The target is the RNA polymerase sigma factor SigS from Eubacteriales, or possibly one domain of it.

Target sequence: MDNILQLYNEIYDEYYKKVFAFFRRDFSYEDSEDLVQQVFMRLWQWLANTYAVKNKKSLIFSIARNVRTDMYRKNMLKFECNELIEELDLCDNSDFTRIAEYKMLISKLSDKERYLLLLSYEGYDSNEIANKLNLNPSTVRTRLQRIRKKIR

Starting minibinder: MSPFLFILILFLPEEKLKKVLKVIREVRKKAEREGKPGGAVETMKKVVKEVKKRDPKLGKEVRKILQEKLDFLAS

Computed backbone of the complex, before any changes:
């Protein structure tokens, strides 16, 4: 019990600001604070049910990605409304030139390969991808290597 | 890169993607001129709204793709 609380506090102290910054890329200050609280509540629940933590960073950001995806889904489900919300997303125009080049390479991929690439770019590791797609981790690594050769 | 844009790059055909990218650029430039910072979610809401206004069929397709792939990520 004391080891669980100590580990929770270590992760909190080390990763709170990093997780907050992770959400601030896409969400308001207030939403980001709420999402961070959700992350650490889920961390506590996870630690209470297991005592083995192999990689603190991998654990906390796996939880953070899941919380972020849930929030994206909630917003998409409410997307029928056309309300006027004035927020600015600052992105460099140079990104669109690279996007056109990238799209030409992506056109060579099957739908399955595109799902693998989507999960990889969202930060899922081979074990997480394998579990999600019901594949062997070695198969995931081999397929991702092949995909990267196709789009190099 | 935001997951919305990456999903569209992966799953929307190139000619349709070009139309959506034009709208994204316009939404971002307008928001920048108005000095109003925004997140990826609010930007994409404005983009989908504007795409639906200009090309209702494309707007419906963009919304469908985004919802389907976000559901996949959450599953």
């Amino acid at each position: 019990m004391d080891n669980i609380l100590q580990l929770y506090n270590e992760i909190y102290d080390e990763y709170y600001k990093k997780v907050f910054a992770f959400f601030r890329r896409d969400f308001s200050y207030e939403d980001s604070e709420d999402l961070v609280q959700q992350v650490f509540m889920r961390l506590w629940q996870w630690l209470a049910n297991t005592y083995a933590v192999k990689n603190k960073k991998s654990l906390i950001f796996s939880i953070a990605r899941n919380v972020r995806t849930d929030m994206y889904r909630k917003n998409m489900l409410k997307f029928e409304c056309n309300e006027l919300i004035e927020e600015l997303d600052l992105c460099d125009n140079s990104d669109f030139t690279r996007i056109a080049e990238y799209k030409m390479l992506i056109s060579k991929l099957s739908d399955k390969e595109r799902y693998l690439l989507l999960l990889s770019y969202e930060g899922y590791d081979s074990n997480e991808i394998a579990n999600k797609l019901n594949l062997n981790p070695s198969t995931v690594r081999t397929r991702l290597q092949r995909i990267r050769k196709k789009i190099r | 890169m935001s997951p919305f844009l990456f999903i569209l790059i992966l799953f929307l055909p190139e000619e349709k993607l070009k139309k959506v990218l034009k709208v994204i650029r316009e939404v971002r430039k307008k928001a920048e001129r108005e000095g109003k910072p925004g997140g990826a979610v609010e930007t994409m809401k404005k983009v989908v709204k504007e795409v639906k206004k200009r090309d209702p069929k494309l707007g419906k397709e963009v919304r469908k793709i985004l919802q389907e792939k976000l559901d996949f990520l959450a599953s």

All structures and binding effects here were computed rather than measured, and they may be mistaken.

## Variant 1

Changing the binder's leucine 10 to phenylalanine and methionine 44 to isoleucine was strongly disfavored by the calculation. In helix 1, Leu10 had nestled against the target's Ile106 and Leu118, while binder Met44 only grazed target Phe79. The variant could not be placed reliably. A rigid ring may have fitted the leucine's site poorly, but neither edit was tested alone.

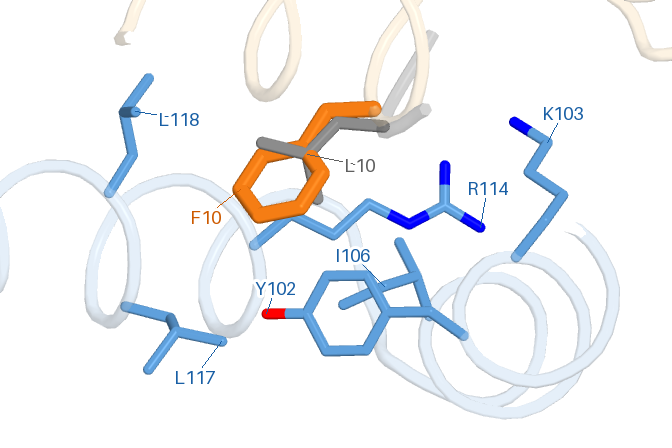
Leucine 10 to phenylalanine, with the old side chain gray, the new one orange, and target residues including Ile106, Arg114 and Leu118 blue. Dashes in these pictures mark polar contacts in a single prediction; only those that persist from model to model count as bonds in the text.

## Variant 2

With alanine 31 to glycine and lysine 45 to methionine, the design ranked far higher than the start, and both edits were kept. Position 31 made no lasting contact either way. In helix 3, Lys45 had touched target Asn75 and Phe79, whereas Met45 lay against Tyr72, Asn75 and Met76. An uncharged, flexible chain plausibly suited that largely hydrophobic patch, though the binder also shifted, so the gain cannot be assigned to one contact.

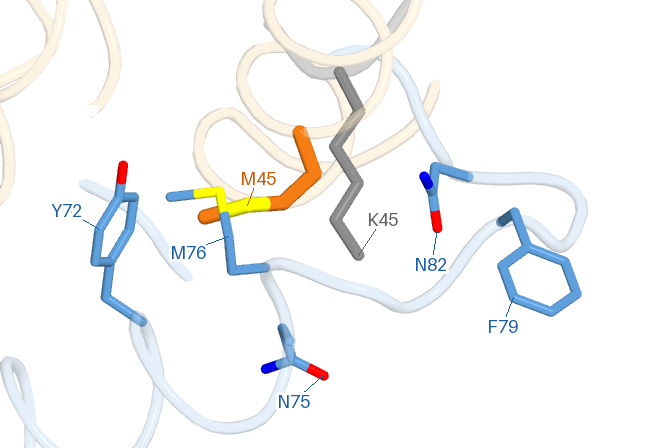
Lysine 45 to methionine beside target Tyr72, Asn75, Met76 and Phe79.

## Variant 3

Leucine 73 to glutamine, in helix 4, was predicted to weaken binding greatly. Leu73 had rested on the target's Leu118 and Glu122, and the variant had no dependable pose. Glutamine is similar in size but polar, which suggests that this position needed a hydrophobic side chain.

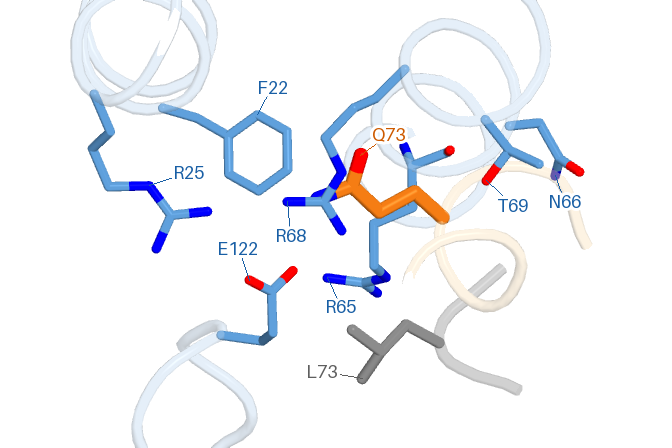
Leucine 73 to glutamine, overlaid on the earlier pose near target Arg65, Thr69 and Glu122.

## Variant 4

The modelled interaction got stronger with valine 41 to alanine, which was carried forward. Both versions of this helix 3 residue touched target Asp26 and Phe27 and made a backbone hydrogen bond to Asp26, so the contacts do not explain the gain. Alanine's smaller size or greater preference for helices may have helped.

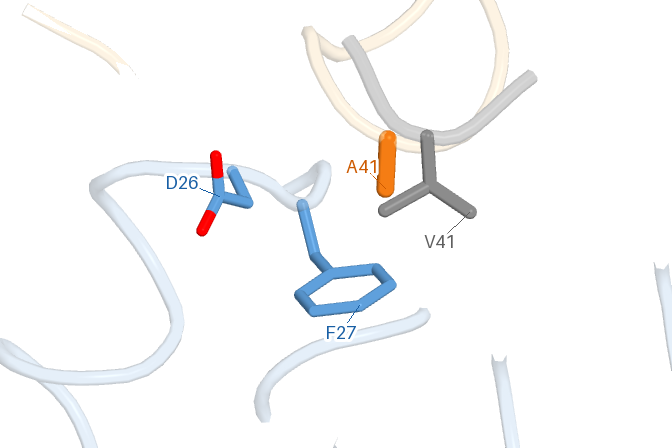
Valine 41 to alanine next to target Asp26 and Phe27.

## Variant 5

This variant combined arginine 25 to phenylalanine, methionine 45 to isoleucine, arginine 63 to isoleucine and leucine 70 to asparagine, and it ranked far below the best design so far. The binder's Arg25 and Arg63 had formed salt bridges with target Asp95 and Glu80, and both bridges vanished. Ile45 reached only target Phe79, and Asn70 only target Tyr72. Any of these losses could have mattered.

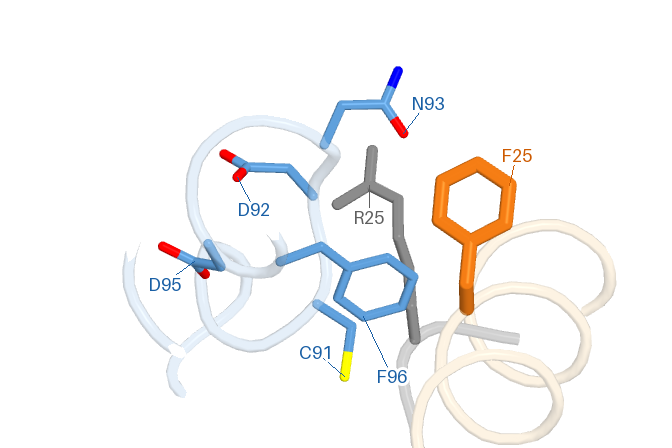
Arginine 25 to phenylalanine near target Asn93, Asp95 and Phe96.

## Variant 6

The calculation disfavored proline 3 to methionine, alanine 41 to isoleucine and methionine 45 to glutamine. In helix 1, Met3 left target Arg25, Asp26 and Tyr121 for Tyr72 and Glu122. The bulkier Ile41 touched more of the target but lost its backbone bond to Asp26, and Gln45 gave up packing against target Tyr72 and Met76. The new contacts apparently did not compensate.

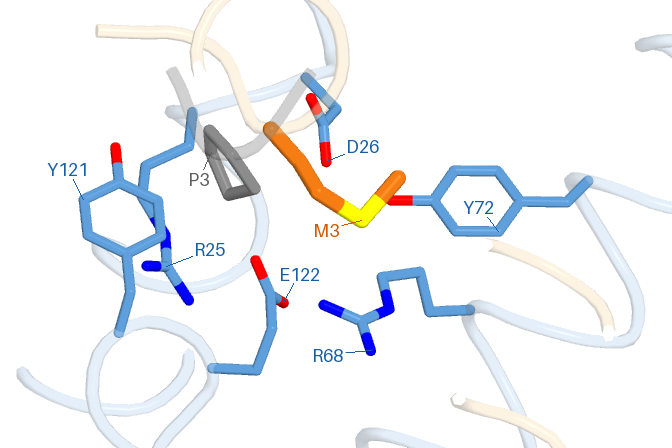
Proline 3 to methionine with target Asp26, Tyr72, Tyr121 and Glu122.

## Variant 7

Leucine 12 to methionine, arginine 25 to phenylalanine and alanine 74 to serine left the ranking essentially unchanged, so the variant was not adopted. Loop residue Met12 kept the backbone bond to target Lys103. In helix 2, Phe25 traded the salt bridge with target Asp95 for added packing against Ile99, while Ser74 in helix 4 hydrogen-bonded to target Thr69. Gains and losses may have cancelled.

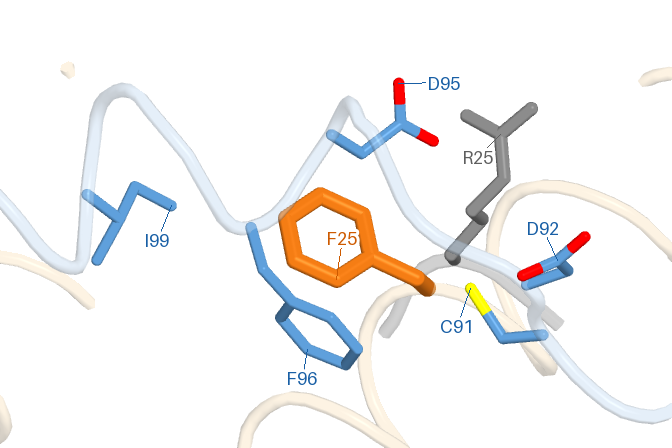
Arginine 25 to phenylalanine beside target Asp95, Phe96 and Ile99.

## Variant 8

Leucine 12 to methionine, arginine 25 to phenylalanine and alanine 74 to serine, now joined by lysine 52 to glutamate, ranked higher and became the best design so far. Only position 52, in helix 3, differed from variant 7, so it made the difference in this background.

Curiously, Lys52 had formed a salt bridge with target Glu80, while Glu52 had no stable partner. Elsewhere, binder Lys22 gained a salt bridge with target Glu87 and packing against Leu90. The benefit may therefore have been indirect, through a rearrangement along this acidic target loop.

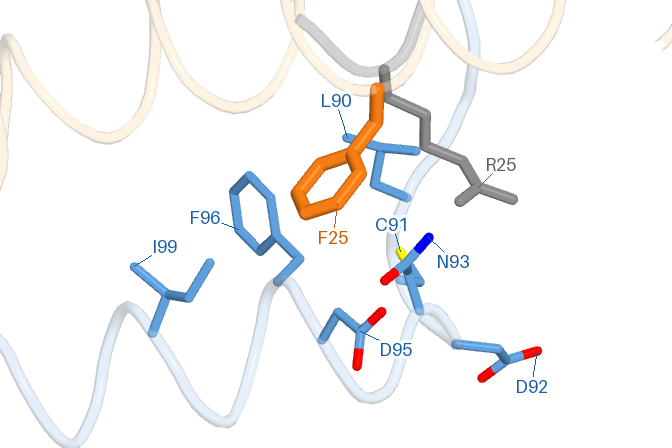
Arginine 25 to phenylalanine among target Leu90, Asp95 and Phe96.

## Variant 9

Trimming leucine 21 to alanine in helix 2 made little difference to predicted binding and was not kept. Ala21 still touched target Phe96 but no longer reached Ile99. The binder's Leu5 and Leu17 picked up that contact, perhaps covering for the shorter side chain.

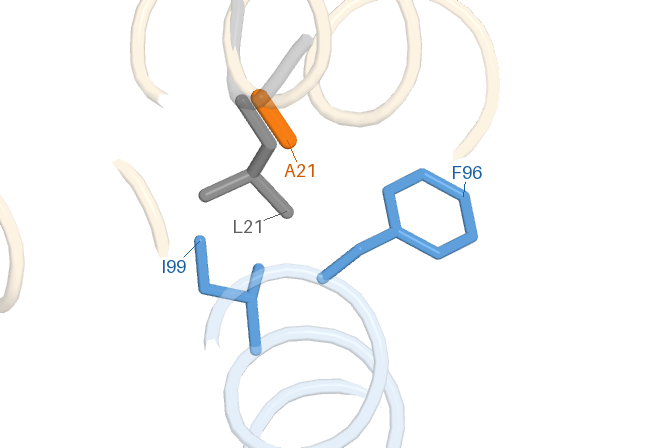
Leucine 21 to alanine facing target Phe96 and Ile99.

## Variant 10

The modelled interaction got much weaker with leucine 5 to isoleucine, glutamate 26 to lysine, lysine 30 to glutamate and leucine 73 to phenylalanine. Helix 2 residues Glu26 and Lys30 had lain along the target loop between Glu83 and Leu88, and neither replacement stayed in contact. Position 5 contributed little either way. Phe73 added packing against target Leu119 and Tyr124, but the pose moved. Either the charge reversals or the larger ring could have been responsible.

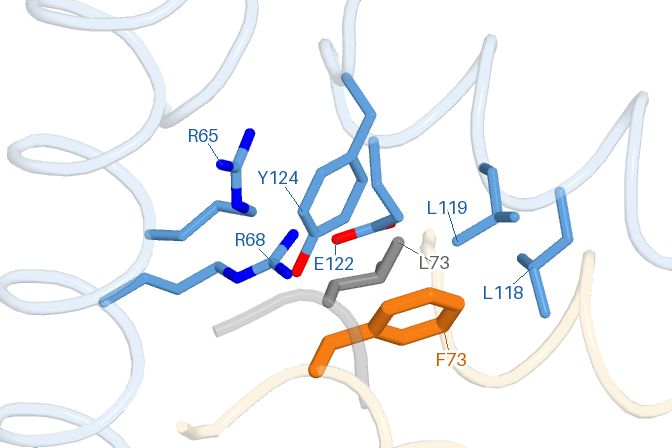
Leucine 73 to phenylalanine with target Leu118, Leu119, Glu122 and Tyr124.

## Variant 11

Leucine 10 to tyrosine, phenylalanine 11 to isoleucine and lysine 69 to glutamate together ranked far lower. The binder's Leu10 and Phe11 had covered target Ile106, Arg114, Tyr115 and Leu118, and its Lys69 had hydrogen-bonded to Tyr115. No trustworthy pose emerged. As in variant 1, a ring at position 10 was a suspect, again confounded by other edits.

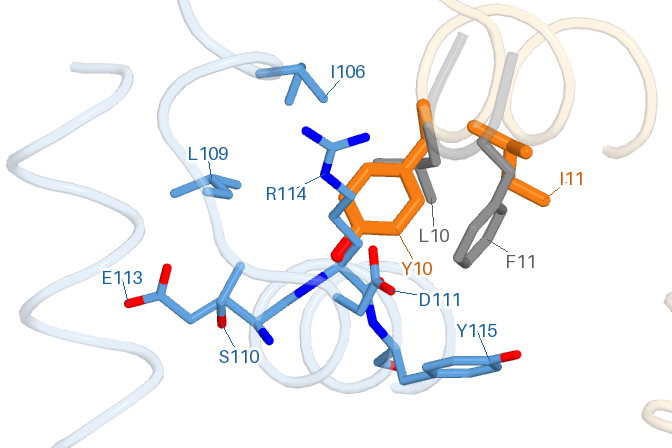
Leucine 10 to tyrosine and phenylalanine 11 to isoleucine, overlaid on the earlier pose near target Ile106, Arg114 and Tyr115.

## Variant 12

The calculation was indifferent to methionine 45 to tyrosine with arginine 54 to histidine, and neither helix 3 edit was retained. Tyr45 covered the methionine's patch, reached target Tyr72 and hydrogen-bonded to Asn75, while position 54 moved from target Glu87 to Leu88. Position 45 thus seemed to have room for an aromatic ring.

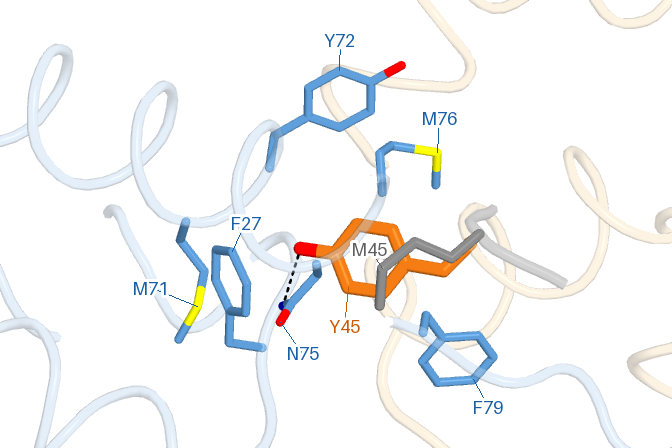
Methionine 45 to tyrosine against target Tyr72, Asn75, Met76 and Phe79.

## Variant 13

Alanine 40 to serine ranked about level with the best design so far and was set aside. At the start of helix 3, Ala40 had packed and made a backbone hydrogen bond with target Asp26, which Ser40 merely brushed. That loosening carried no evident cost.

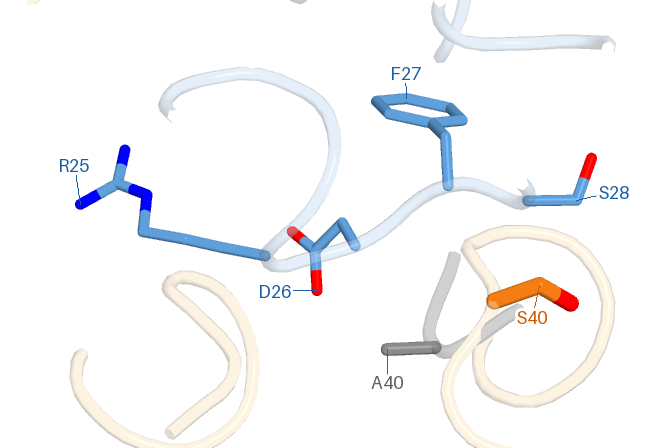
Alanine 40 to serine near target Asp26 and Phe27.

## Variant 14

Methionine 1 to leucine, phenylalanine 6 to alanine and lysine 49 to proline were predicted to weaken binding sharply. Leu1 preserved the backbone bond to target Tyr121. In helix 1, Phe6 had spanned target Leu117, Leu118 and Tyr121, but Ala6 reached only the tyrosine. Pro49 lost a hydrogen bond to the backbone of target Phe79 and may also have distorted helix 3.

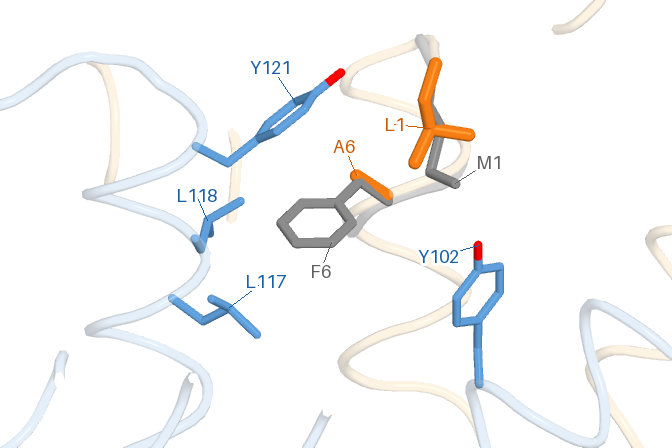
Phenylalanine 6 to alanine and methionine 1 to leucine with target Leu117, Leu118 and Tyr121.

## Variant 15

Pairing phenylalanine 6 to tryptophan with methionine 45 to glutamine was heavily disfavored by the calculation. Trp6 lay against target Tyr102 and Tyr121, having left Leu117 and Leu118, and Gln45 had no persistent contact in the shifted pose. Both replacements of Phe6 lost those leucines, hinting at a size preference, although neither was isolated.

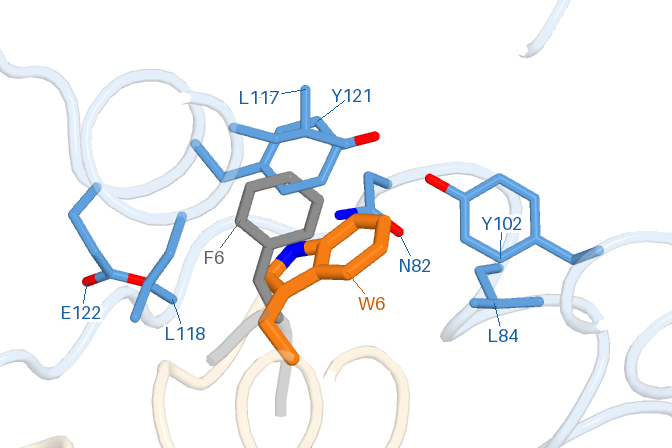
Phenylalanine 6 to tryptophan among target Tyr102, Leu117, Leu118 and Tyr121.

## Variant 16

Glycine 39 to aspartate, alanine 40 to serine and proline 56 to glutamate were predicted to strengthen binding, and all were carried forward. Loop residue Gly39 had only skimmed the target. Asp39 settled against target Asp26 and Phe27 and hydrogen-bonded to the backbone of Ser28, despite the like charge of nearby Asp31. Binder Ser40 held its backbone bond to target Asp26 this time, and position 56 stayed out of steady contact. The new loop contacts offer a plausible explanation, but an effect of removing proline from helix 4 cannot be excluded.

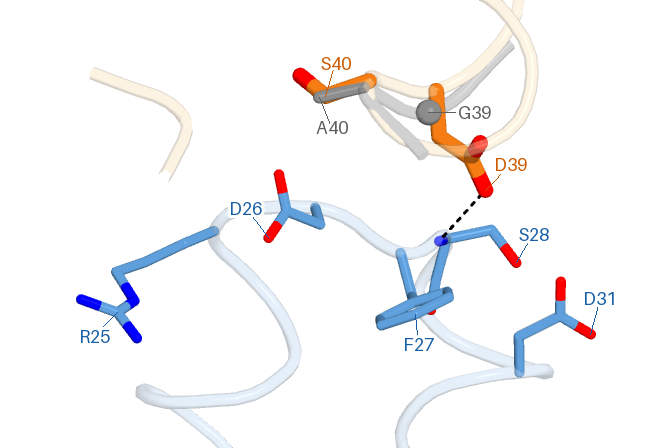
Glycine 39 to aspartate and alanine 40 to serine beside target Asp26, Phe27, Ser28 and Asp31.

## Variant 17

With serine 2 to asparagine, valine 27 to leucine, aspartate 39 to valine and lysine 46 to tyrosine, the design ranked much lower. Asn2 still bonded to target Asp26, but Leu27 lost target Ile85 and the pose shifted. Val39 dropped the hydrogen bond to target Ser28, and Tyr46 could not replace the salt bridge to target Glu83. Losing these polar links may have contributed.

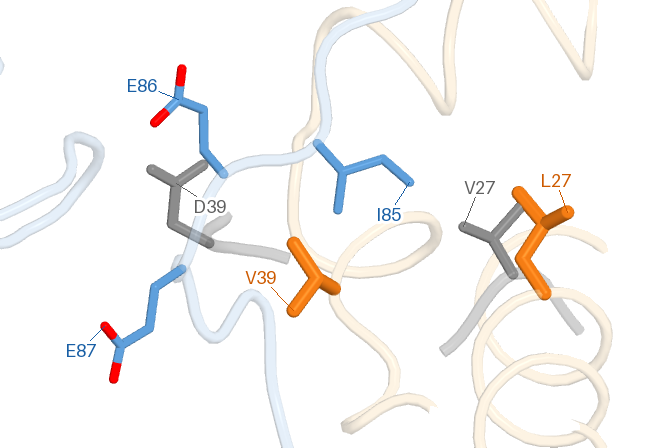
Aspartate 39 to valine and valine 27 to leucine, with the old binder overlaid on the new pose near target Ile85, Glu86 and Glu87.

## Variant 18

Isoleucine 9 to leucine, leucine 66 to phenylalanine, aspartate 71 to tyrosine and leucine 73 to aspartate made the modelled interaction far weaker. The binder took a different pose, in which Leu9 no longer reached target Ile99. In helix 4, Phe66 lost target Tyr72, Tyr71 lost the salt bridge to target Arg73, and Asp73 disengaged. A carboxylate probably suited the target's Leu118 and Glu122 poorly, consistent with variant 3.

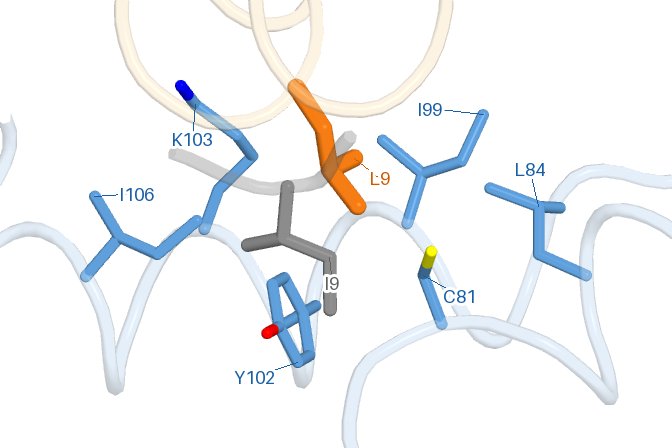
Isoleucine 9 to leucine near target Ile99, Tyr102 and Lys103.

## Variant 19

Predicted binding held roughly steady after arginine 33 to glutamate, which was not kept. The edit removed a salt bridge from helix 2 to target Glu86, suggesting that this pairing contributed little.

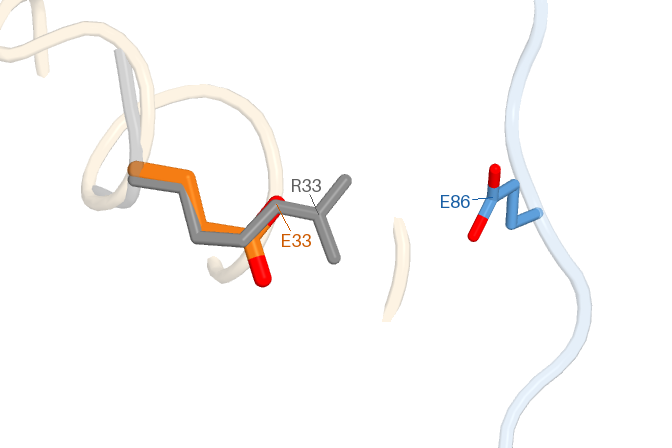
Arginine 33 to glutamate beside target Glu86.

## The resulting design

Variant 16 was the best overall, ranking far above the start with a confidently predicted interface. It carried Met12, Phe25, Gly31, Asp39, Ser40, Ala41, Met45, Glu52, Glu56 and Ser74.

Final sequence: MSPFLFILILFMPEEKLKKVLKVIFEVRKKGEREGKPGDSAETMMKVVKEVEKRDEKLGKEVRKILQEKLDFLSS

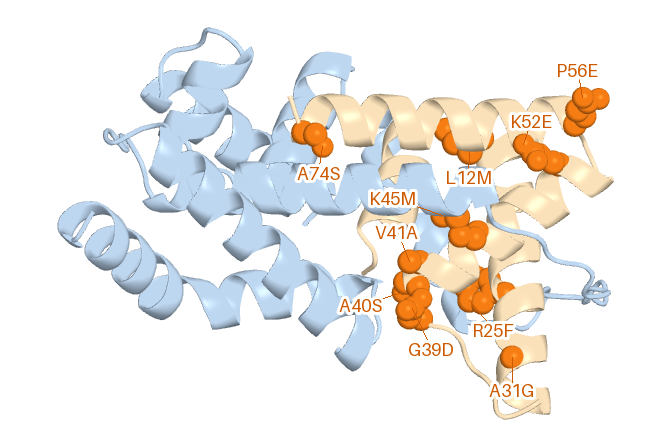
The final complex, with the target pale blue, the binder pale orange and side chains that differ from the start as orange spheres.

The predictions favor hydrophobic coverage around the target's Leu118, supplied by binder Phe6, Leu10, Phe11 and Leu73. The evidence is cleanest for Leu73, where a single polar replacement was very costly. They also favor designs with methionine or tyrosine at binder position 45 against target Met76 and Phe79, a small residue at 41 beside target Asp26 and Phe27, and a hydrogen bond acceptor at 39 for the backbone of target Ser28.

Salt bridges were less consistent, since those from binder positions 33 and 52 were dispensable. The clearest thing to avoid is a polar or charged residue at 73. On the weaker evidence of combined edits, the predictions also argue against rings at 10, resizing Phe6, glutamine or isoleucine at 45, and reversing the binder's charges at 26 and 30.